The target is a TlpA family protein disulfide reductase from Odoribacteraceae, or possibly one domain of it.

Target sequence: MDAYRTYDDFLKDYEKYGKSITEKSQLAKIDAYKEKNGYMGAGQPAIDFTYPDIDGKMVSLSDFKGKVVVVDVWATWCGPCKGEIPHLKKLEKELEGQQDIVFLAVSVDKAKDKNTWKEMIKSEQMGGIHLFANGFSAIAESYQITAIPRFMVFDKRGNIVSTNAPRPSDPQLKKLLLNELKK

The site combines a loop-lined surface around the target's cysteine pair with a neighboring helical patch. A 72-residue minibinder meets the loops mainly with its first strand, and the patch with its two helices.

Starting binder sequence: RNYEYWMVIRLPGDEEFLRLAIELAREFGIAVIDHEFDPDEDIYLMDVGRSEDSEALDRFEAAIRILAALRR

Computed backbone of the complex, before any changes:
């Protein structure tokens, strides 16, 4: 925000540099914004959310204090989200001996796709706990979720480890989770 | 099927913003595969392809987030 006060200020710079955002001065402004407004604060308390599970029972992130929580923000219409499903299942199997971990999937599908969501969980044999956010909702605002898939990790105390964790297909996610499980 | 589909980006439901986002993706070397309007959320969902430059993808998402915040 400090690099750009208003949308008009950005557009003036964009036109000044020939409408190239990859010009060095524009990239520097983007990088400065990212550095100043980094990911939501590792070590800070999680911002809670509450959504119904597959049976309609209301489940909150805060219900899982005492456990490492892996949050998967996805949708049935999201190809790359679905591409992570086999990797997530493999990760869950590799960690099945761990008692202090929860895999919590939050679907941003809307009500018209609720049956598709339920059927996909079954047909893909997806593990973990499944919540239905009914669109991009409070979780997307709270955690600045602009793109999916989004994986987030919370520690046993209910604090943020990462709001932009590696995907299950990246072996760094397992390393991150094992480190948090040791604590 | 081995699609190089990397992420889906949520944009404001504004056609001028969509045009700007597509132009920005081109400037970062990021392929726009498809886009669809969601009238219920008043958003565009934009499908983008993989980039070998992970910094380009991160900068692109940050630029979109900055510009969307400035429009409010």
């Amino acid at each position: 925000m400090d690099a750009y006060r208003t949308y008009d200020d950005f557009l003036k710079d964009y036109e000044k540099y020939g409408k190239s955002i990859t010009e060095k001065s524009q990239l520097a402004k983007i990088d400065a914004y990212k550095e100043k407004n980094g990911y939501m604060g590792a070590g800070q308390p999680a911002i809670d959310f509450t959504y119904p599970d597959i049976d309609g029972k209301m489940v909150s992130l805060s219900d899982f204090k005492g456990k490492v929580v892996v949050v998967d923000v996805w949708a049935t219409w999201c190809g790359p989200c679905k591409g992570e499903i086999p990797h997530l299942k493999k990760l869950e199997k590799e960690l099945e001996g761990q008692q202090d971990i929860v895999f919590l999937a939050v679907s941003v599908d809307k009500a018209k796709d609720k049956n598709t969501w339920k059927e996909m969980i079954k047909s893909e044999q997806m593990g973990g706990i499944h919540l239905f956010a009914n669109g991009f909702s409070a979780i997307a605002e709270s955690y600045q979720i602009t793109a999916i898939p989004r994986f987030m990790v919370f520690d046993k105390r209910g604090n943020i480890v990462s709001t932009n964790a590696p995907r299950p297909s990246d072996p760094q996610l397992k390393k991150l989770l094992l480190n948090e499980l040791k604590k | 099927r081995n699609y190089e589909y990397w992420m889906v980006i949520r944009l404001p439901g504004d056609e001028e913003f969509l045009r700007l986002a597509i132009e920005l993706a081109r400037e970062f070397g990021i392929a726009v595969i498809d886009h669809e309007f969601d009238p219920d959320e008043d958003i565009y969902l934009m499908d983008v392809g993989r980039s070998e430059d992970s910094e380009a993808l991160d900068r692109f998402e940050a630029a979109i987030r900055i510009l969307a915040a400035l429009r409010r």

All structures and binding effects here come from computation rather than experiment. Every substitution is made in the binder, on the current lead, which is initially the starting design.

## Round 1: positions 27 and 41

The substitutions are E to M at position 27 and E to R at position 41. Binder E27 hydrogen-bonds to target Y14, while E41 rests against target K110. The pair gives a predicted loss and is dropped. M27 touches Y14 without the hydrogen bond, and R41 pairs with target D113 but sits near positive K112. Either change could be responsible.

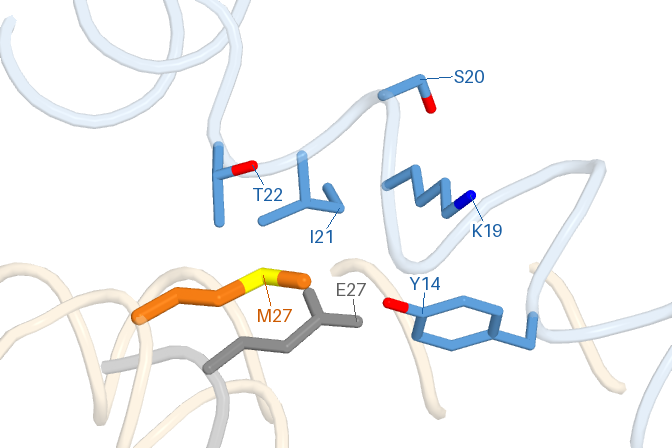
E to M at position 27 beside target Y14 and T22, with the old side chain gray, the new one orange and target residues blue. Throughout, dashed lines are the polar contacts of just the one model drawn; the discussion ignores those that don't recur across predictions.

## Round 2: positions 8 and 65

V to P at position 8 accompanies R to Y at position 65. Binder V8 contacts target W77, C78 and P80 and forms a backbone hydrogen bond with I148; R65 only grazes the target. A large predicted loss follows, with no reliable pose. Proline lacks an amide hydrogen and may disrupt strand pairing, though Y65 could contribute.

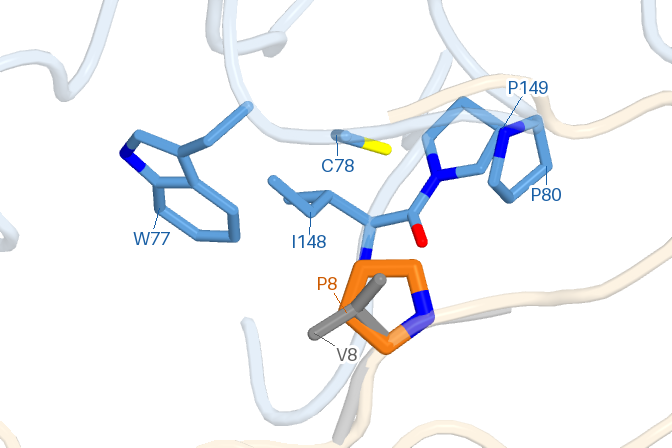
V to P at position 8, overlaid on the earlier pose near target W77, C78, P80 and I148.

## Round 3: positions 20 and 23

This round combines L to V at position 20 with E to D at position 23, where the old residues touch target Y7 and hydrogen-bond to target Y14, respectively. It is predicted to be neutral, so the lead stays. Both shorter side chains hardly reach the target, suggesting that these contacts contribute little here.

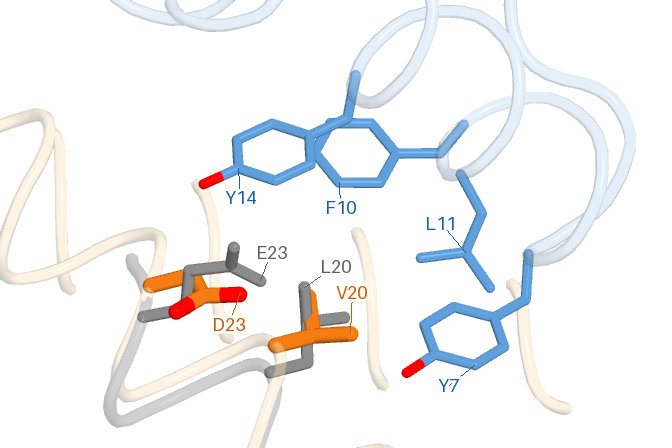
L to V at position 20 and E to D at position 23, near target Y7 and Y14.

## Round 4: position 9

I to T at position 9 replaces a strand residue lying against target A147. This is predicted to be strongly deleterious, and no dependable pose emerges. Threonine keeps the branching but adds a hydroxyl where a nonpolar group is probably needed.

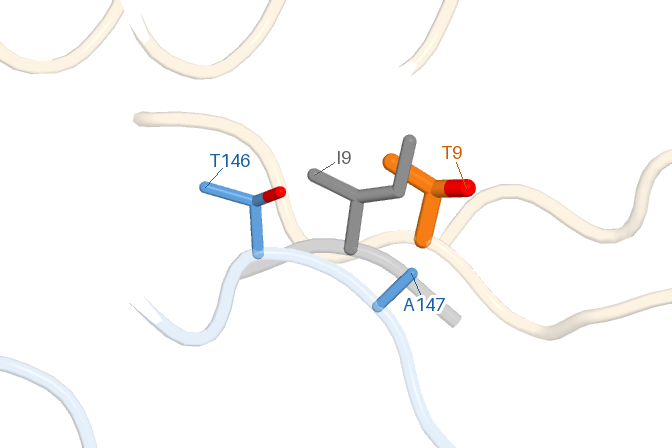
I to T at position 9, beside target T146 and A147.

## Round 5: positions 9 and 41

I to R at position 9 comes with E to D at position 41, altering the residues against target A147 and K110. The predicted loss is large, and the binder's placement is again uncertain. A charge at position 9 is a plausible cause, but the two effects cannot be separated.

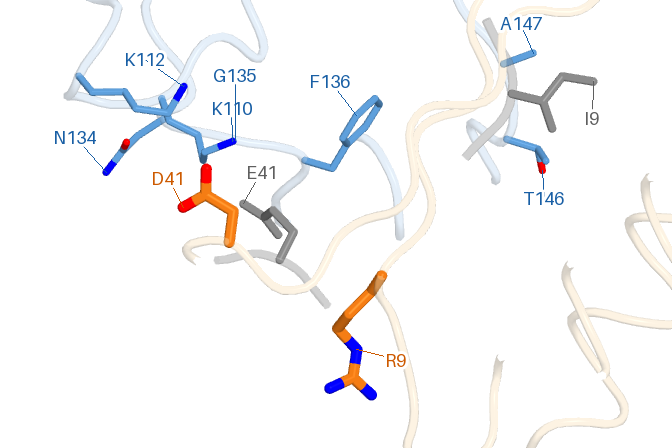
I to R at position 9 and E to D at position 41, overlaid on the earlier pose near target A147 and K110.

## Round 6: position 54

S to Q at position 54 changes a second-helix residue with no persistent target contact. It brings a large predicted gain and becomes the current lead. Q54 makes no lasting contact either, although binder Y5 now hydrogen-bonds to the backbone of target G79. Glutamine may stabilize the helix; the contacts alone do not explain the gain.

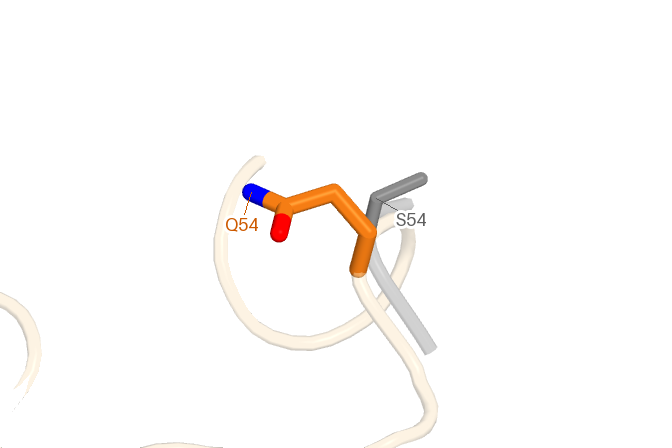
S to Q at position 54, with no target residue close enough to draw.

## Round 7: positions 56 and 66

A to T at position 56 is paired with I to R at position 66. Binder A56 has no regular target partner, while I66 lies against target I30 and Y33. Together they are predicted to be beneficial, and both are carried forward. R66 keeps the Y33 contact, T56 remains without a partner, and binder W6 replaces Y5 against target G79 and P80. Neither substitution can be credited alone.

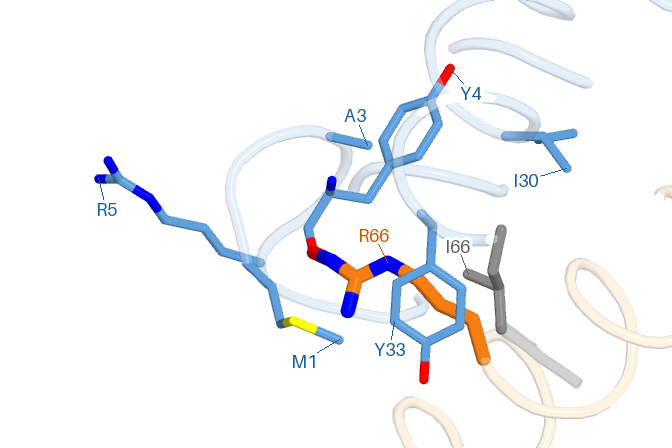
I to R at position 66, near target Y4, I30 and Y33.

## Round 8: position 9

I to T at position 9 is tried on the new lead, where isoleucine touches target T146 and A147. The result is a large predicted loss. Threonine only brushes those residues and the binder shifts, again suggesting a need for nonpolar packing.

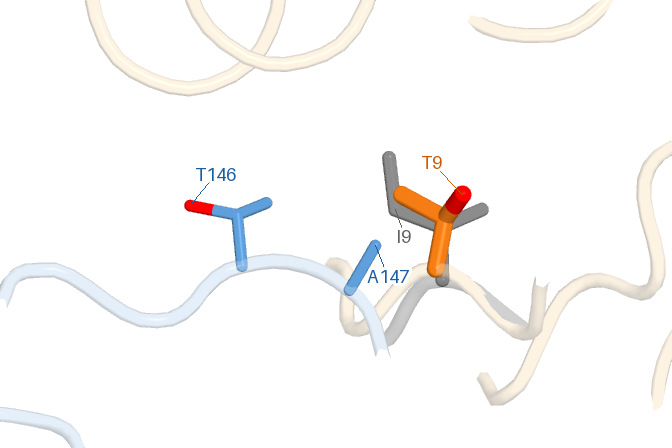
I to T at position 9, with target T146 and A147.

## Round 9: positions 20 and 55

The substitutions are L to M at position 20 and E to A at position 55. Binder L20 now nestles against target Y7, F10 and Y14, whereas E55 has no stable partner. The combination is predicted to be strongly deleterious. M20 loses Y7, and A55 stays out of contact. Poorer aromatic packing or an effect within the binder might be responsible.

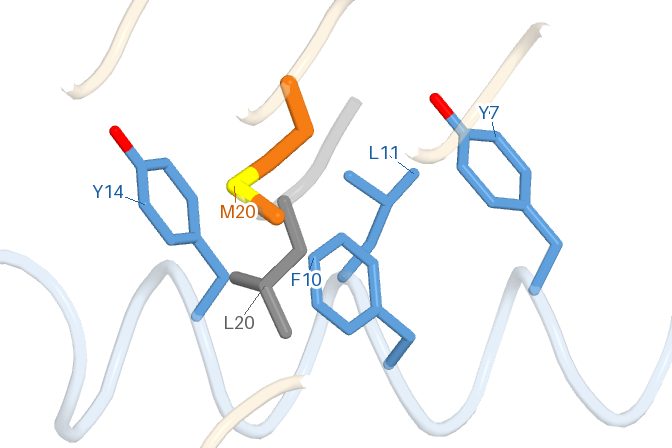
L to M at position 20, among target Y7, F10 and Y14.

## Round 10: position 10

R to I at position 10 replaces a residue that touches target F136 and hydrogen-bonds to the backbones of I145 and T146. A large predicted loss results. Isoleucine retains F136 and the backbone pairing with T146, but the I145 bond disappears and the pose moves. Arginine's polar tip probably helps position the strand.

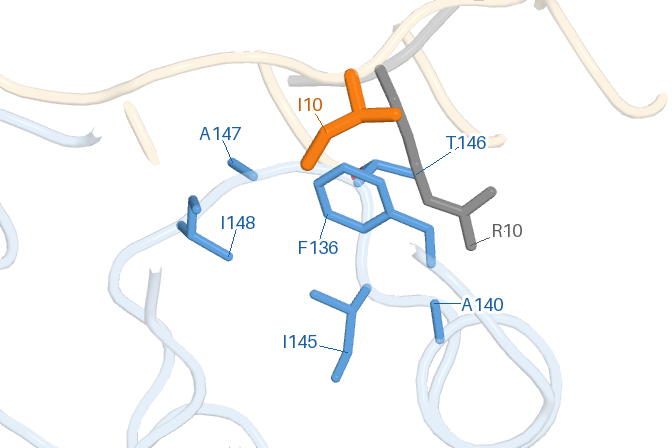
R to I at position 10, near target F136, I145 and T146.

## Round 11: position 41

E to Y at position 41 changes a loop residue that now forms a salt bridge with target K110. The substitution is predicted to be highly deleterious. Tyrosine still touches K110, but the binder shifts, plausibly because the charge pairing is gone.

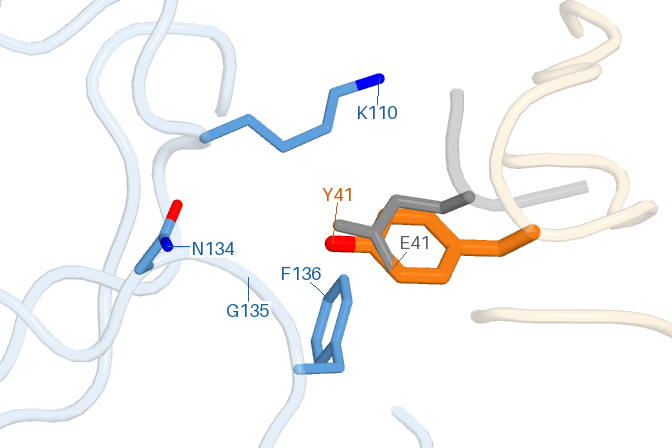
E to Y at position 41, near target K110 and F136.

## Round 12: position 27

E to D at position 27 shortens a side chain that now just skims target K19 and T22. Predicted binding is essentially unchanged, and the lead is retained. D27 hydrogen-bonds to target Y14, apparently with little net benefit.

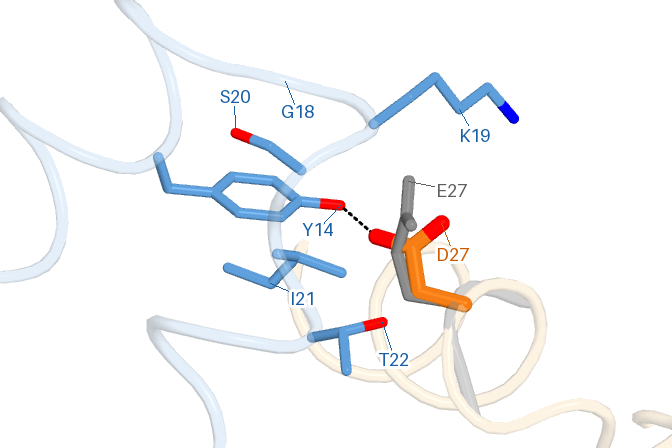
E to D at position 27, near target Y14, K19 and T22.

## Round 13: position 59

R to Q at position 59 replaces the salt-bridge partner of target D31. The change is predicted to be neutral and is not kept. Q59 has no lasting contact, while binder R65 gains a salt bridge with target E35, which may compensate.

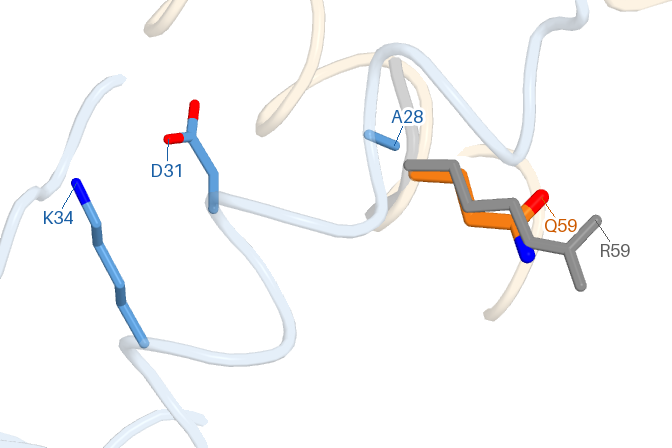
R to Q at position 59, near target D31 and K34.

## Round 14: position 9

I to V at position 9 trims the side chain against target T146 and A147. There is no appreciable predicted gain or loss, so isoleucine stays. Valine still contacts A147. Since it resembles threonine in shape, hydrophobicity seems to matter more here than length.

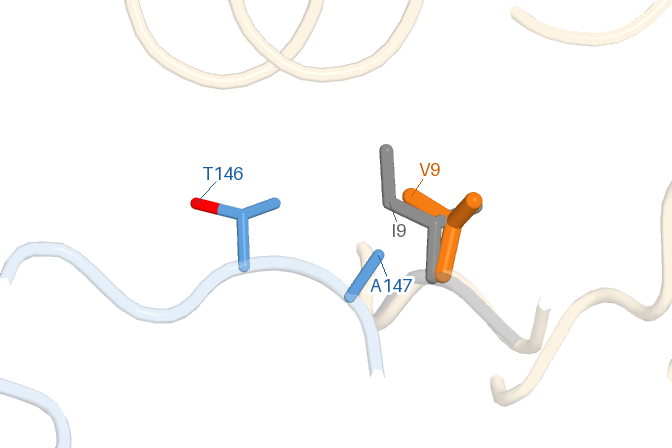
I to V at position 9, beside target T146 and A147.

## Round 15: position 63

A to I at position 63 enlarges a helix residue facing target I30. The predicted loss is large. I63 leaves I30 and merely grazes target D31 as the pose shifts, suggesting too little room for a branched side chain.

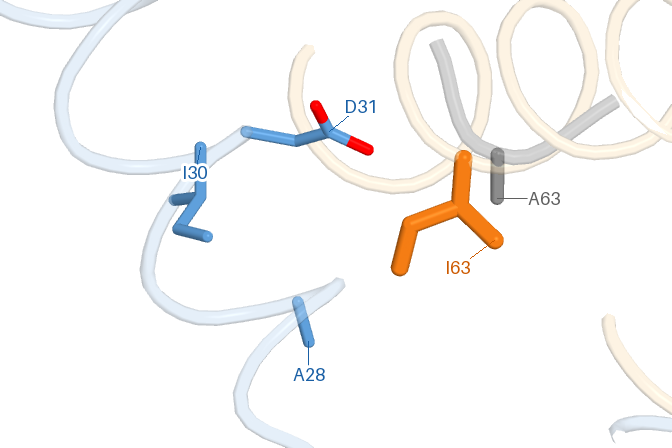
A to I at position 63, near target I30 and D31.

## What the target favors

The best design comes from round 7 and carries Q54, T56 and R66. It shows a large predicted gain over the start, with a confidently modelled interface.

Final binder sequence: RNYEYWMVIRLPGDEEFLRLAIELAREFGIAVIDHEFDPDEDIYLMDVGRSEDQETLDRFEAAIRRLAALRR

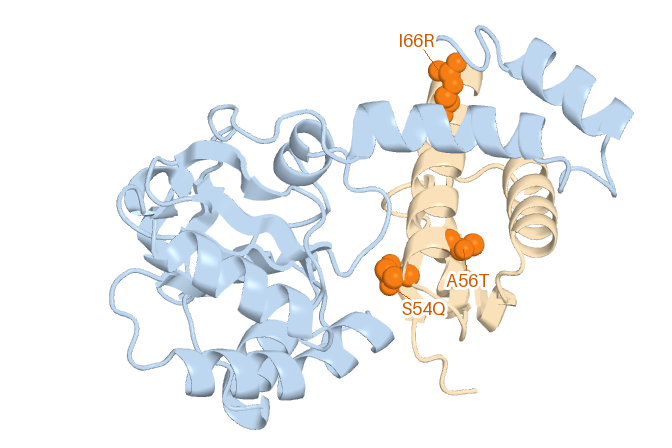
The final complex, with the target pale blue, the binder pale orange and side chains that differ from the start as orange spheres.

The predictions favor an intact binder strand at positions 6 to 10, paired with the backbone of target T146 and I148. It carries V8 against target W77, isoleucine or valine at position 9 against A147, and R10 reaching the backbone of I145. They also favor glutamate at position 41 opposite target K110, a small residue at position 63 against I30, and glutamine at position 54, away from the interface. T56 and R66 are supported only as a pair.

Binder L20, L67 and L70 cover the target's aromatic patch around Y7 and F10, although position 20 accepted valine alongside D23 in the starting design. Positions 27 and 59 tolerate aspartate and glutamine, respectively. The predictions argue against polar residues at position 9, isoleucine at 10, tyrosine at 41, bulk at 63 and, less certainly, proline at 8.